# Refining a helical minibinder against a DUF4296 protein

The target is a DUF4296 domain-containing protein from a Cyclobacteriaceae bacterium.

Target sequence: MACGQSNKHGKIMTHEQMVNYLIQLHIAEAQVQNLRLKKDSSMIVFDIYEKYLLEKNELSDTLFVNSYNYYLKNPIELETIYEAVVDSISVRKSKEDVLK

Starting binder, 74 residues: QLKFYEYVKKELKNSPILESEFERVKEVFEELLKEIKDPEEKKKLIEQYESLFEAMEKLEKEYIELLKEILENQ

The two are predicted to dock like this:
């Protein structure tokens, strides 16, 4: 039974999809925190932004939750994903320095 | 190991998303530990999740630096 070869979406997001989405999600959280809103207002704004990020990346909440749950039980793979997220955020800072 | 959890939880107060992610990882780790009886398998599981928690701590540090950068550019 050949499954998971769908290019549109699979049963589980790939490492690249996880990394890309998590980068956007954590940057979005930082941007919302910078608005310095009340806690309740920040949660509402972030929920709206999260929905936008899912739609923009052609992801569903169900696909992300299922994928994250899979990686939770596969810590070596999840560690690789988080290391790539860290590296990407660090490169963003270095890229700014290079733009002289 | 328990000291590591408490340290990480304190440092993640500024990122509700990362705090939630740590809680989910912690829950899964603890569930798996209950099921494993072989001491060598337990040791490997602990090492794997400790490494994962370290990567997540690095992300929290980069998140804090990102927040500072955004504020400075305002």
């Amino acid at each position: 039974m050949a499954c998971g070869q769908s290019n549109k979406h699979g049963k589980i997001m790939t490492h690249e999809q996880m990394v890309n989405y998590l980068i956007q999600l954590h940057i979005a959280e930082a941007q919302v925190q910078n608005l310095r809103l009340k806690k309740d207002s920040s949660m509402i704004v972030f929920d709206i932004y999260e929905k936008y990020l899912l739609e923009k990346n052609e992801l569903s909440d169900t696909l992300f939750v299922n994928s994250y749950n899979y990686y939770l039980k596969n810590p070596i793979e999840l560690e690789t994903i988080y290391e790539a997220v860290v590296d990407s955020i660090s490169v963003r800072k270095s890229k700014e320095d290079v733009l002289k | 190991q328990l000291k590591f959890y408490e340290y990480v939880k304190k440092e993640l107060k500024n990122s509700p998303i990362l705090e939630s992610e740590f809680e989910r990882v912690k829950e899964v780790f603890e569930e798996l530990l209950k099921e494993i009886k072989d001491p060598e398998e337990k040791k490997k599981l602990i090492e794997q999740y400790e490494s994962l928690f370290e990567a997540m701590e690095k992300l929290e540090k980069e998140y804090i630096e990102l927040l500072k950068e955004i504020l400075e550019n305002q």

Every structure and binding outcome described here is a computed prediction, and none has been measured.

## Around the target's Leu72 and Pro75

The first variant, F53L, replaces a phenylalanine in the binder's third helix that has no consistent contact with the target. Its predicted association with the target is disfavored relative to the parent, the best design so far. Leu53 makes no steady contact either, and binder Val28 loses touch with target Lys73. The ring may help hold the binder's helices in position, so that a smaller side chain disturbs the interface indirectly.

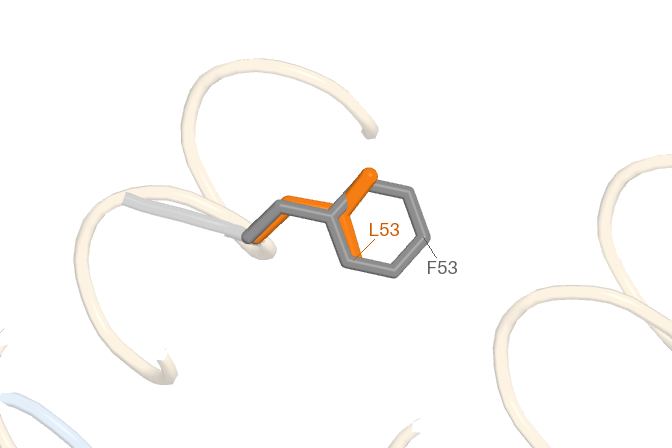
F53L is shown with no target residue near enough to draw; in the close-ups, the old side chain is gray, the new one orange and target residues blue. In every panel, a dashed line is a polar contact in that particular model; the text goes by what most predictions agree on, which may be fewer bonds.

Q48Y changes binder Gln48, which rests against the target's Pro75 and Ile76 from the same helix. The replacement greatly reduces predicted affinity. No reliable bound arrangement emerges, so the new contacts cannot be read. A rigid aromatic ring may fit poorly where a slender, flexible glutamine lies comfortably.

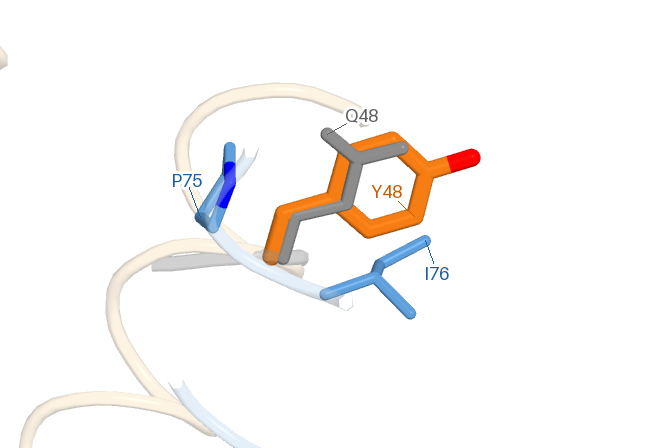
Q48Y is shown beside target Pro75 and Ile76.

In the binder's second helix, V28L lengthens a side chain that touches target Leu72 and Lys73. This variant is predicted to be a weaker binder than the parent. Leu28 keeps the same partners. Farther away, binder Tyr63 gains a hydrogen bond to target Gln33, while binder Glu21 no longer lies against target Tyr82. The extra carbon may nudge the helix out of place, though the contacts give no clear explanation.

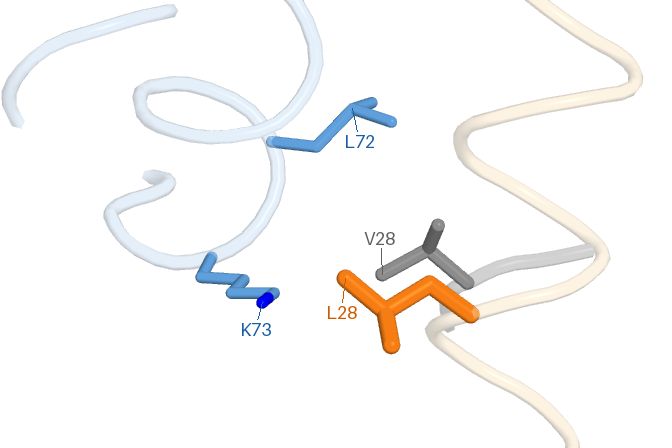
V28L is shown with target Leu72 and Lys73.

## The faces around the target's His26 and Tyr82

L18I/A55Q alters binder Leu18, which leans on target His26, and binder Ala55, which only grazes target Glu79, Tyr82, Glu83 and Val86. The variant is predicted to bind far less strongly than the parent, and the complex cannot be modelled with confidence. Isoleucine branches closer to the backbone than leucine, and glutamine needs much more room than alanine. Either could spoil the fit, and this variant cannot separate them.

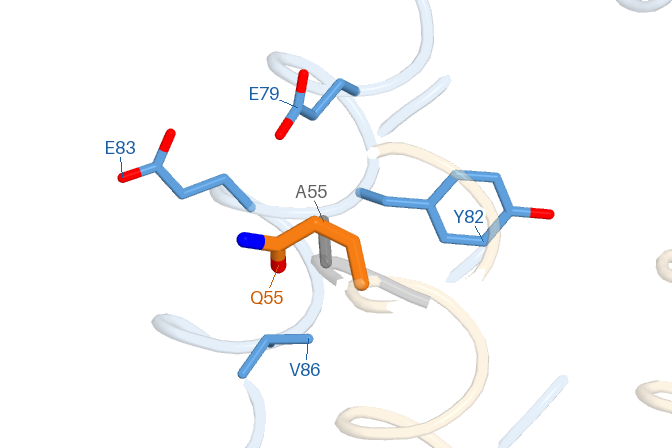
The A55Q replacement is shown with target Glu79, Tyr82, Glu83 and Val86.

S51G removes the side chain of binder Ser51, which donates a hydrogen bond to target Glu79 from the third helix. With this change, predicted affinity rises, and the variant becomes the parent. Gly51 makes only a glancing contact with Glu79. Glycine usually destabilizes helices, and no new contact accounts for the gain. Perhaps the extra room lets the surfaces settle together, while an exposed hydrogen bond, competing with water, is worth little.

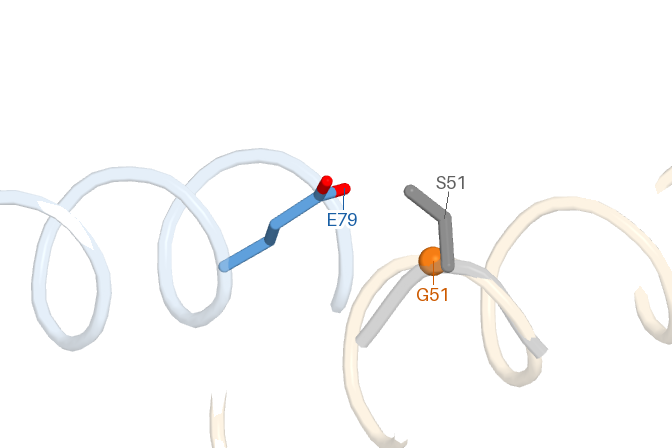
S51G is shown next to target Glu79.

Y49R/Y63R exchanges two tyrosines in the third helix. Binder Tyr49 covers target Pro75 and hydrogen-bonds to the backbone of target Leu72, while binder Tyr63 lies against target Glu29 and Ala30. Were the binder to take on both arginines, the expected result would be a loss of binding.

Arg63 keeps its predecessor's contacts, forms a salt bridge with Glu29 and hydrogen-bonds to target His26 and Gln33. Arg49, however, has no steady partner, and binder Leu52 also comes away from Pro75. Other contacts shift along the interface. Uncovering the proline plausibly costs more than the new polar bonds return, although neither replacement is tested alone.

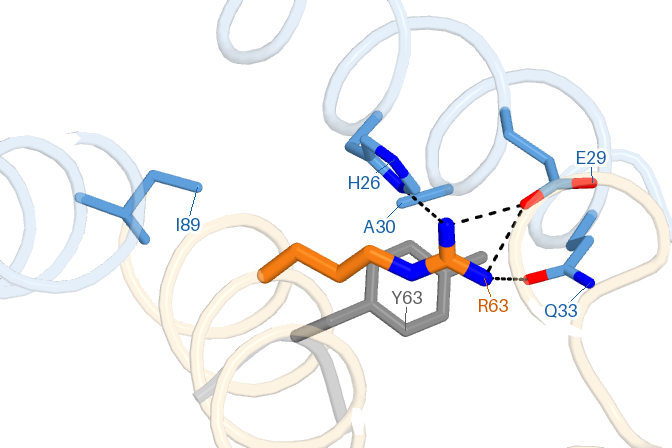
The Y63R replacement is shown with target His26, Glu29, Ala30, Gln33 and Ile89.

R24Y/L52M changes binder Arg24, which lies along target Leu72, and binder Leu52, which nestles among target Pro75, Leu78, Glu79 and Tyr82. For the binder carrying this pair, predicted association is strongly disfavored relative to the parent. The model finds no dependable placement. Methionine may fill the largely nonpolar hollow less snugly than branched leucine, or tyrosine may be too stiff to stand in for arginine.

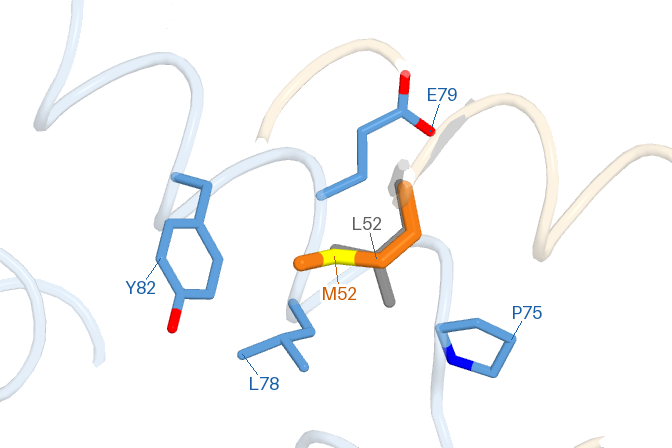
The L52M replacement is shown among target Pro75, Leu78, Glu79 and Tyr82.

## Near the target's Glu29, Ala30 and Val86

L67A trims binder Leu67, which touches target Ala30 from late in the third helix. The replacement reduces predicted affinity. The backbone of Ala67 forms a hydrogen bond with target Asn34, and binder Glu65 reaches target Lys93. These additions apparently do not make up for the nonpolar surface that leucine supplies.

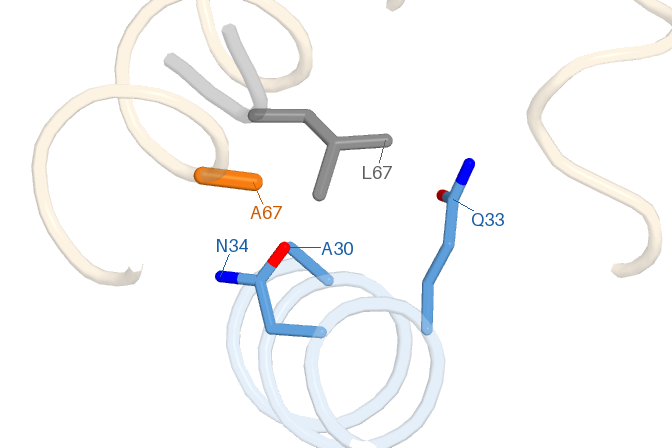
L67A is shown with target Ala30, Gln33 and Asn34.

I17Q puts a polar residue near the start of the second helix. There, binder Ile17 contacts target Leu25, His26, Glu29 and Phe46, and its backbone hydrogen-bonds to Glu29. The variant is predicted to be a stronger binder than the parent and is carried forward, now holding S51G/I17Q.

Gln17 retains Leu25, Phe46 and the backbone bond, but no longer presses against His26 or Glu29. Elsewhere, binder Arg24 regains the hydrogen bond to target Asn69 seen in the starting design, and binder Glu21 loses its packing against target Tyr82. Glutamine may suit this mixed surface because its methylene groups can meet nonpolar residues while its amide tolerates water and nearby charge.

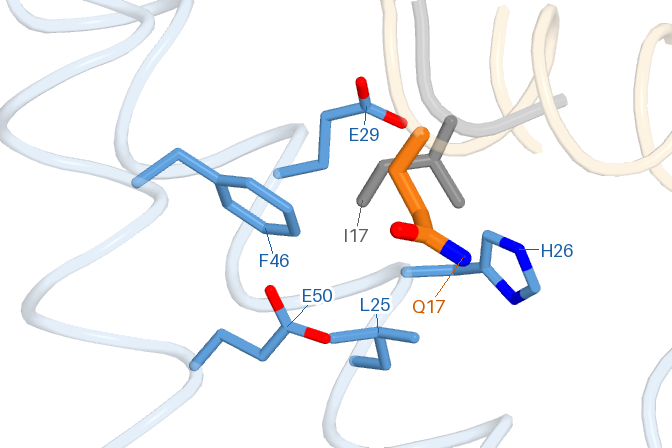
I17Q is shown with target Leu25, His26, Glu29, Phe46 and Glu50.

Y7K/K58Y pairs a change at binder Tyr7, in the first helix and without lasting target contact, with one at binder Lys58, which touches target Val86. The modelled variant binds much less strongly than the parent. Lys7 stays off the interface, and Tyr58 still meets Val86. Binder Gln17 and Leu71 pick up target His26 and Asn34, respectively, but binder Glu62 loses its hydrogen bond to target Ser90. The new ring could displace that part of the helix, or the loss of Tyr7 could weaken the binder's fold.

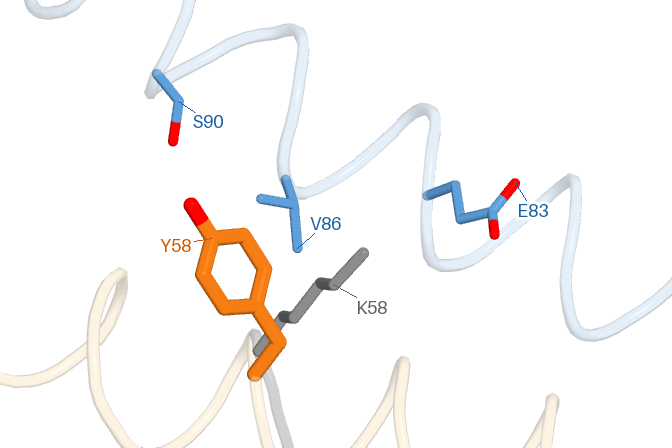
The K58Y replacement is shown near target Glu83, Val86 and Ser90.

S15R modifies the loop before the second helix, where binder Ser15 in this parent just brushes target Glu29 and Gln33. With the arginine in place, predicted affinity falls. Arg15 only skims Glu29 and forms no salt bridge. Binder Gln17 now leans on Glu29, while the distant salt bridge between binder Glu62 and target Lys93 disappears. An opposite charge nearby probably offers little unless the geometry lets the pair meet.

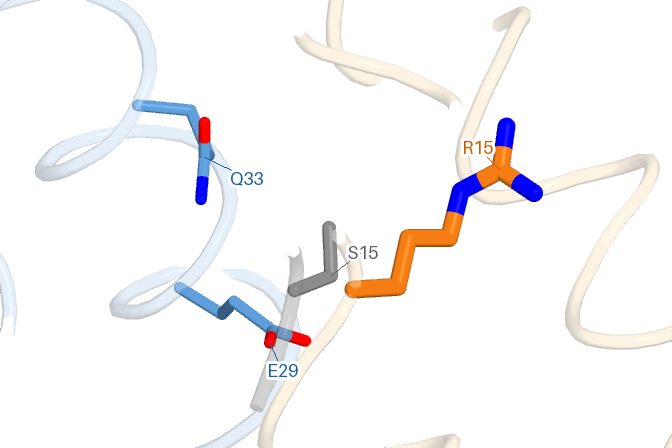
S15R is shown with target Glu29 and Gln33.

A55R revisits binder Ala55, with its light contacts to target Glu79, Tyr82, Glu83 and Val86, this time as a single replacement. Were the binder to adopt it, the predicted result would be a large loss of binding. No trustworthy complex emerges, despite the two glutamates that might attract an arginine. Both this and the earlier variant containing Gln55 suggest that the space here is too tight for a long side chain.

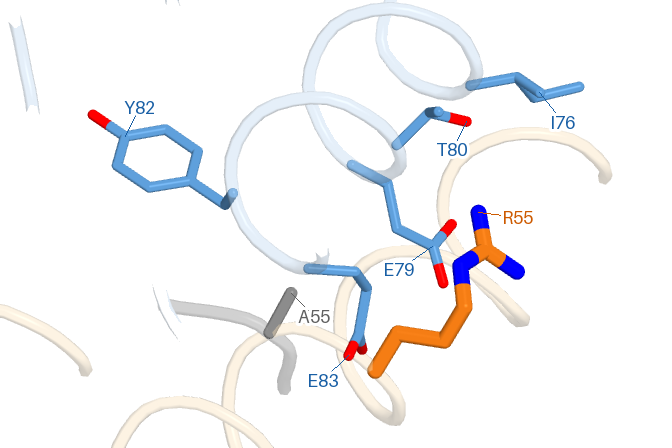
A55R is laid onto the parent's pose, with target Ile76, Glu79, Thr80, Tyr82 and Glu83.

## The flanks at the target's Asn34 and Asn69

I70L/Q74N changes binder Ile70, in the third helix, and binder Gln74, in the tail beyond it. Both touch target Asn34 in the parent. For the binder carrying this pair, predicted association is favored, and both replacements join S51G/I17Q in the new parent.

Leu70 spreads across target Ala30, Gln31 and Asn34, while Asn74 has no steady contact. Binder Leu71 also settles against target Asn34 and Arg36. Leucine favors helices more than isoleucine does and may seat this stretch better. The shorter residue at 74 could also make room for Leu71, so the credit belongs to the pair.

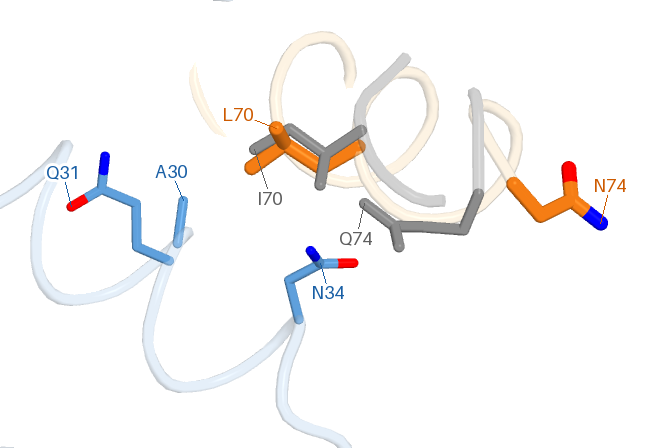
I70L/Q74N is shown with target Ala30, Gln31 and Asn34.

L67A now returns in this parent, where binder Leu67 rests against target Gln33. The replacement sharply reduces predicted affinity. Ala67 scarcely reaches target Ala30, binder Leu71 loses target Arg36, and binder Glu62 no longer lies against target Ser90. In both backgrounds, leucine's bulk appears to support the helix against the target. The penalty may be larger here because the neighboring contacts depend on that support.

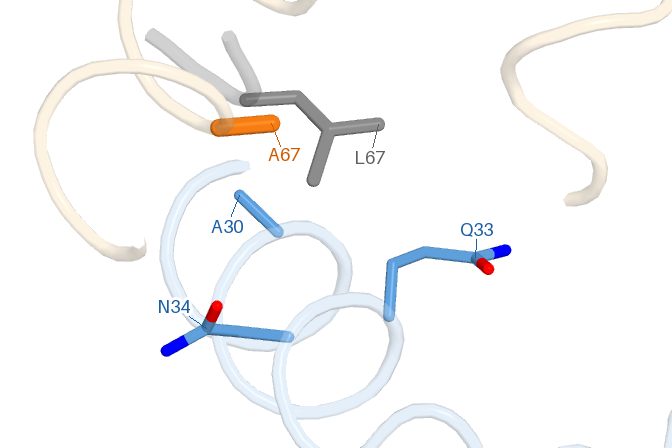
L67A is shown in the newer parent, with target Ala30, Gln33 and Asn34.

R24Q/G51I alters binder Arg24, which lies along target Tyr68 and Leu72 and hydrogen-bonds to target Asn69, together with binder Gly51, which hardly touches target Glu79. This variant is predicted to be a far weaker binder than the parent. Gln24 keeps Tyr68 and Leu72 but loses the bond to Asn69. Ile51 presses against Glu79, and binder Val28 regains target Lys73. Nonpolar bulk beside a carboxylate may be costly, consistent with glycine being preferred to serine, but the lost hydrogen bond could also contribute.

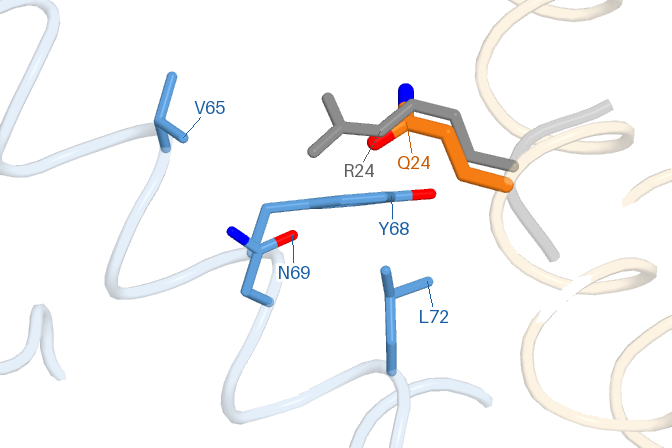
The R24Q replacement is shown with target Val65, Tyr68, Asn69 and Leu72.

I64Q replaces binder Ile64, a third-helix residue without consistent target contact. The variant is predicted to bind about as strongly as the parent, which is retained. Gln64 also stays clear of the target, and a new contact between binder Pro16 and target Glu29 makes no evident difference. This position seems to tolerate a polar side chain.

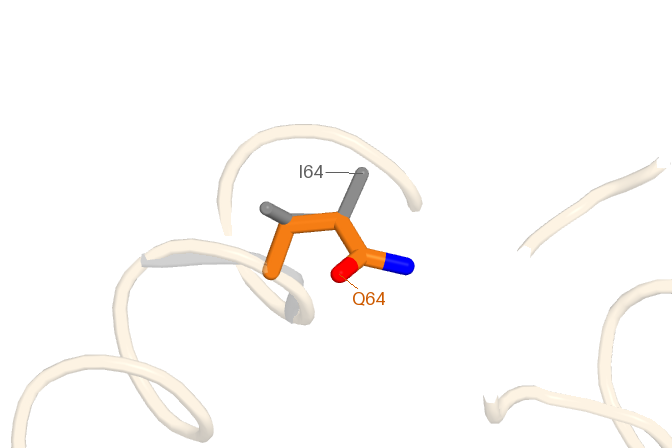
I64Q is shown with no target residue close enough to draw.

## The assembled interface

The best design carries I17Q/S51G/I70L/Q74N. It is predicted to bind far better than the starting design, with a confidently modelled interface.

Final sequence: QLKFYEYVKKELKNSPQLESEFERVKEVFEELLKEIKDPEEKKKLIEQYEGLFEAMEKLEKEYIELLKELLENN

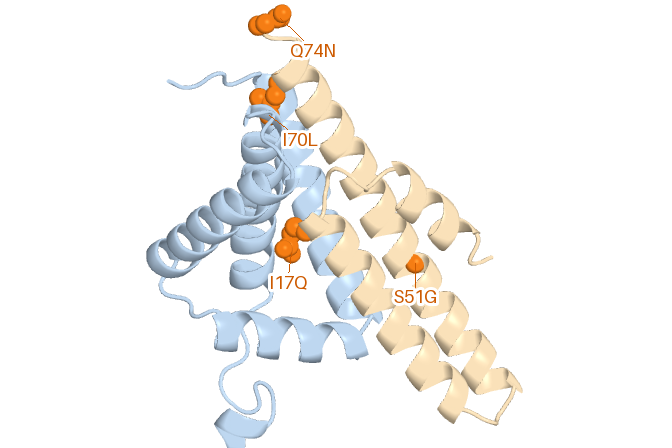
The whole final complex shows the target in pale blue and the binder in pale orange, with side chains that differ from the start as orange spheres.

The predictions favor a binder that covers the target's helices with well-fitted nonpolar and aromatic side chains. Binder Tyr49 and Leu52 cover target Pro75, and binder Leu52, Met56 and Leu59 gather around target Tyr82. Binder Tyr63, Leu66, Leu67, Leu70 and Leu71 follow the target from Ile27 to Arg36, with the clearest evidence for keeping leucine at 67. Some of these positions, including 56, 59 and 66, are never varied, so their roles rest on modelled contacts alone.

Polar side chains are favored where their reach matches the surface. Binder Gln17 suits the mixed patch by target Leu25, Glu29 and Phe46. In the final model, binder Glu21 bonds to target His26 and Tyr82, binder Arg24 to target Asn69, and binder Glu62 to target Ser90 and Lys93.

The predictions favor very small residues at binder positions 51 and 55, facing the target's Glu79 region. They argue against enlarging binder Val28, putting tyrosine at 48, shrinking Phe53, or adding arginine merely because a target glutamate is close. Overall, they favor side chains sized to the available space over those that simply add contacts.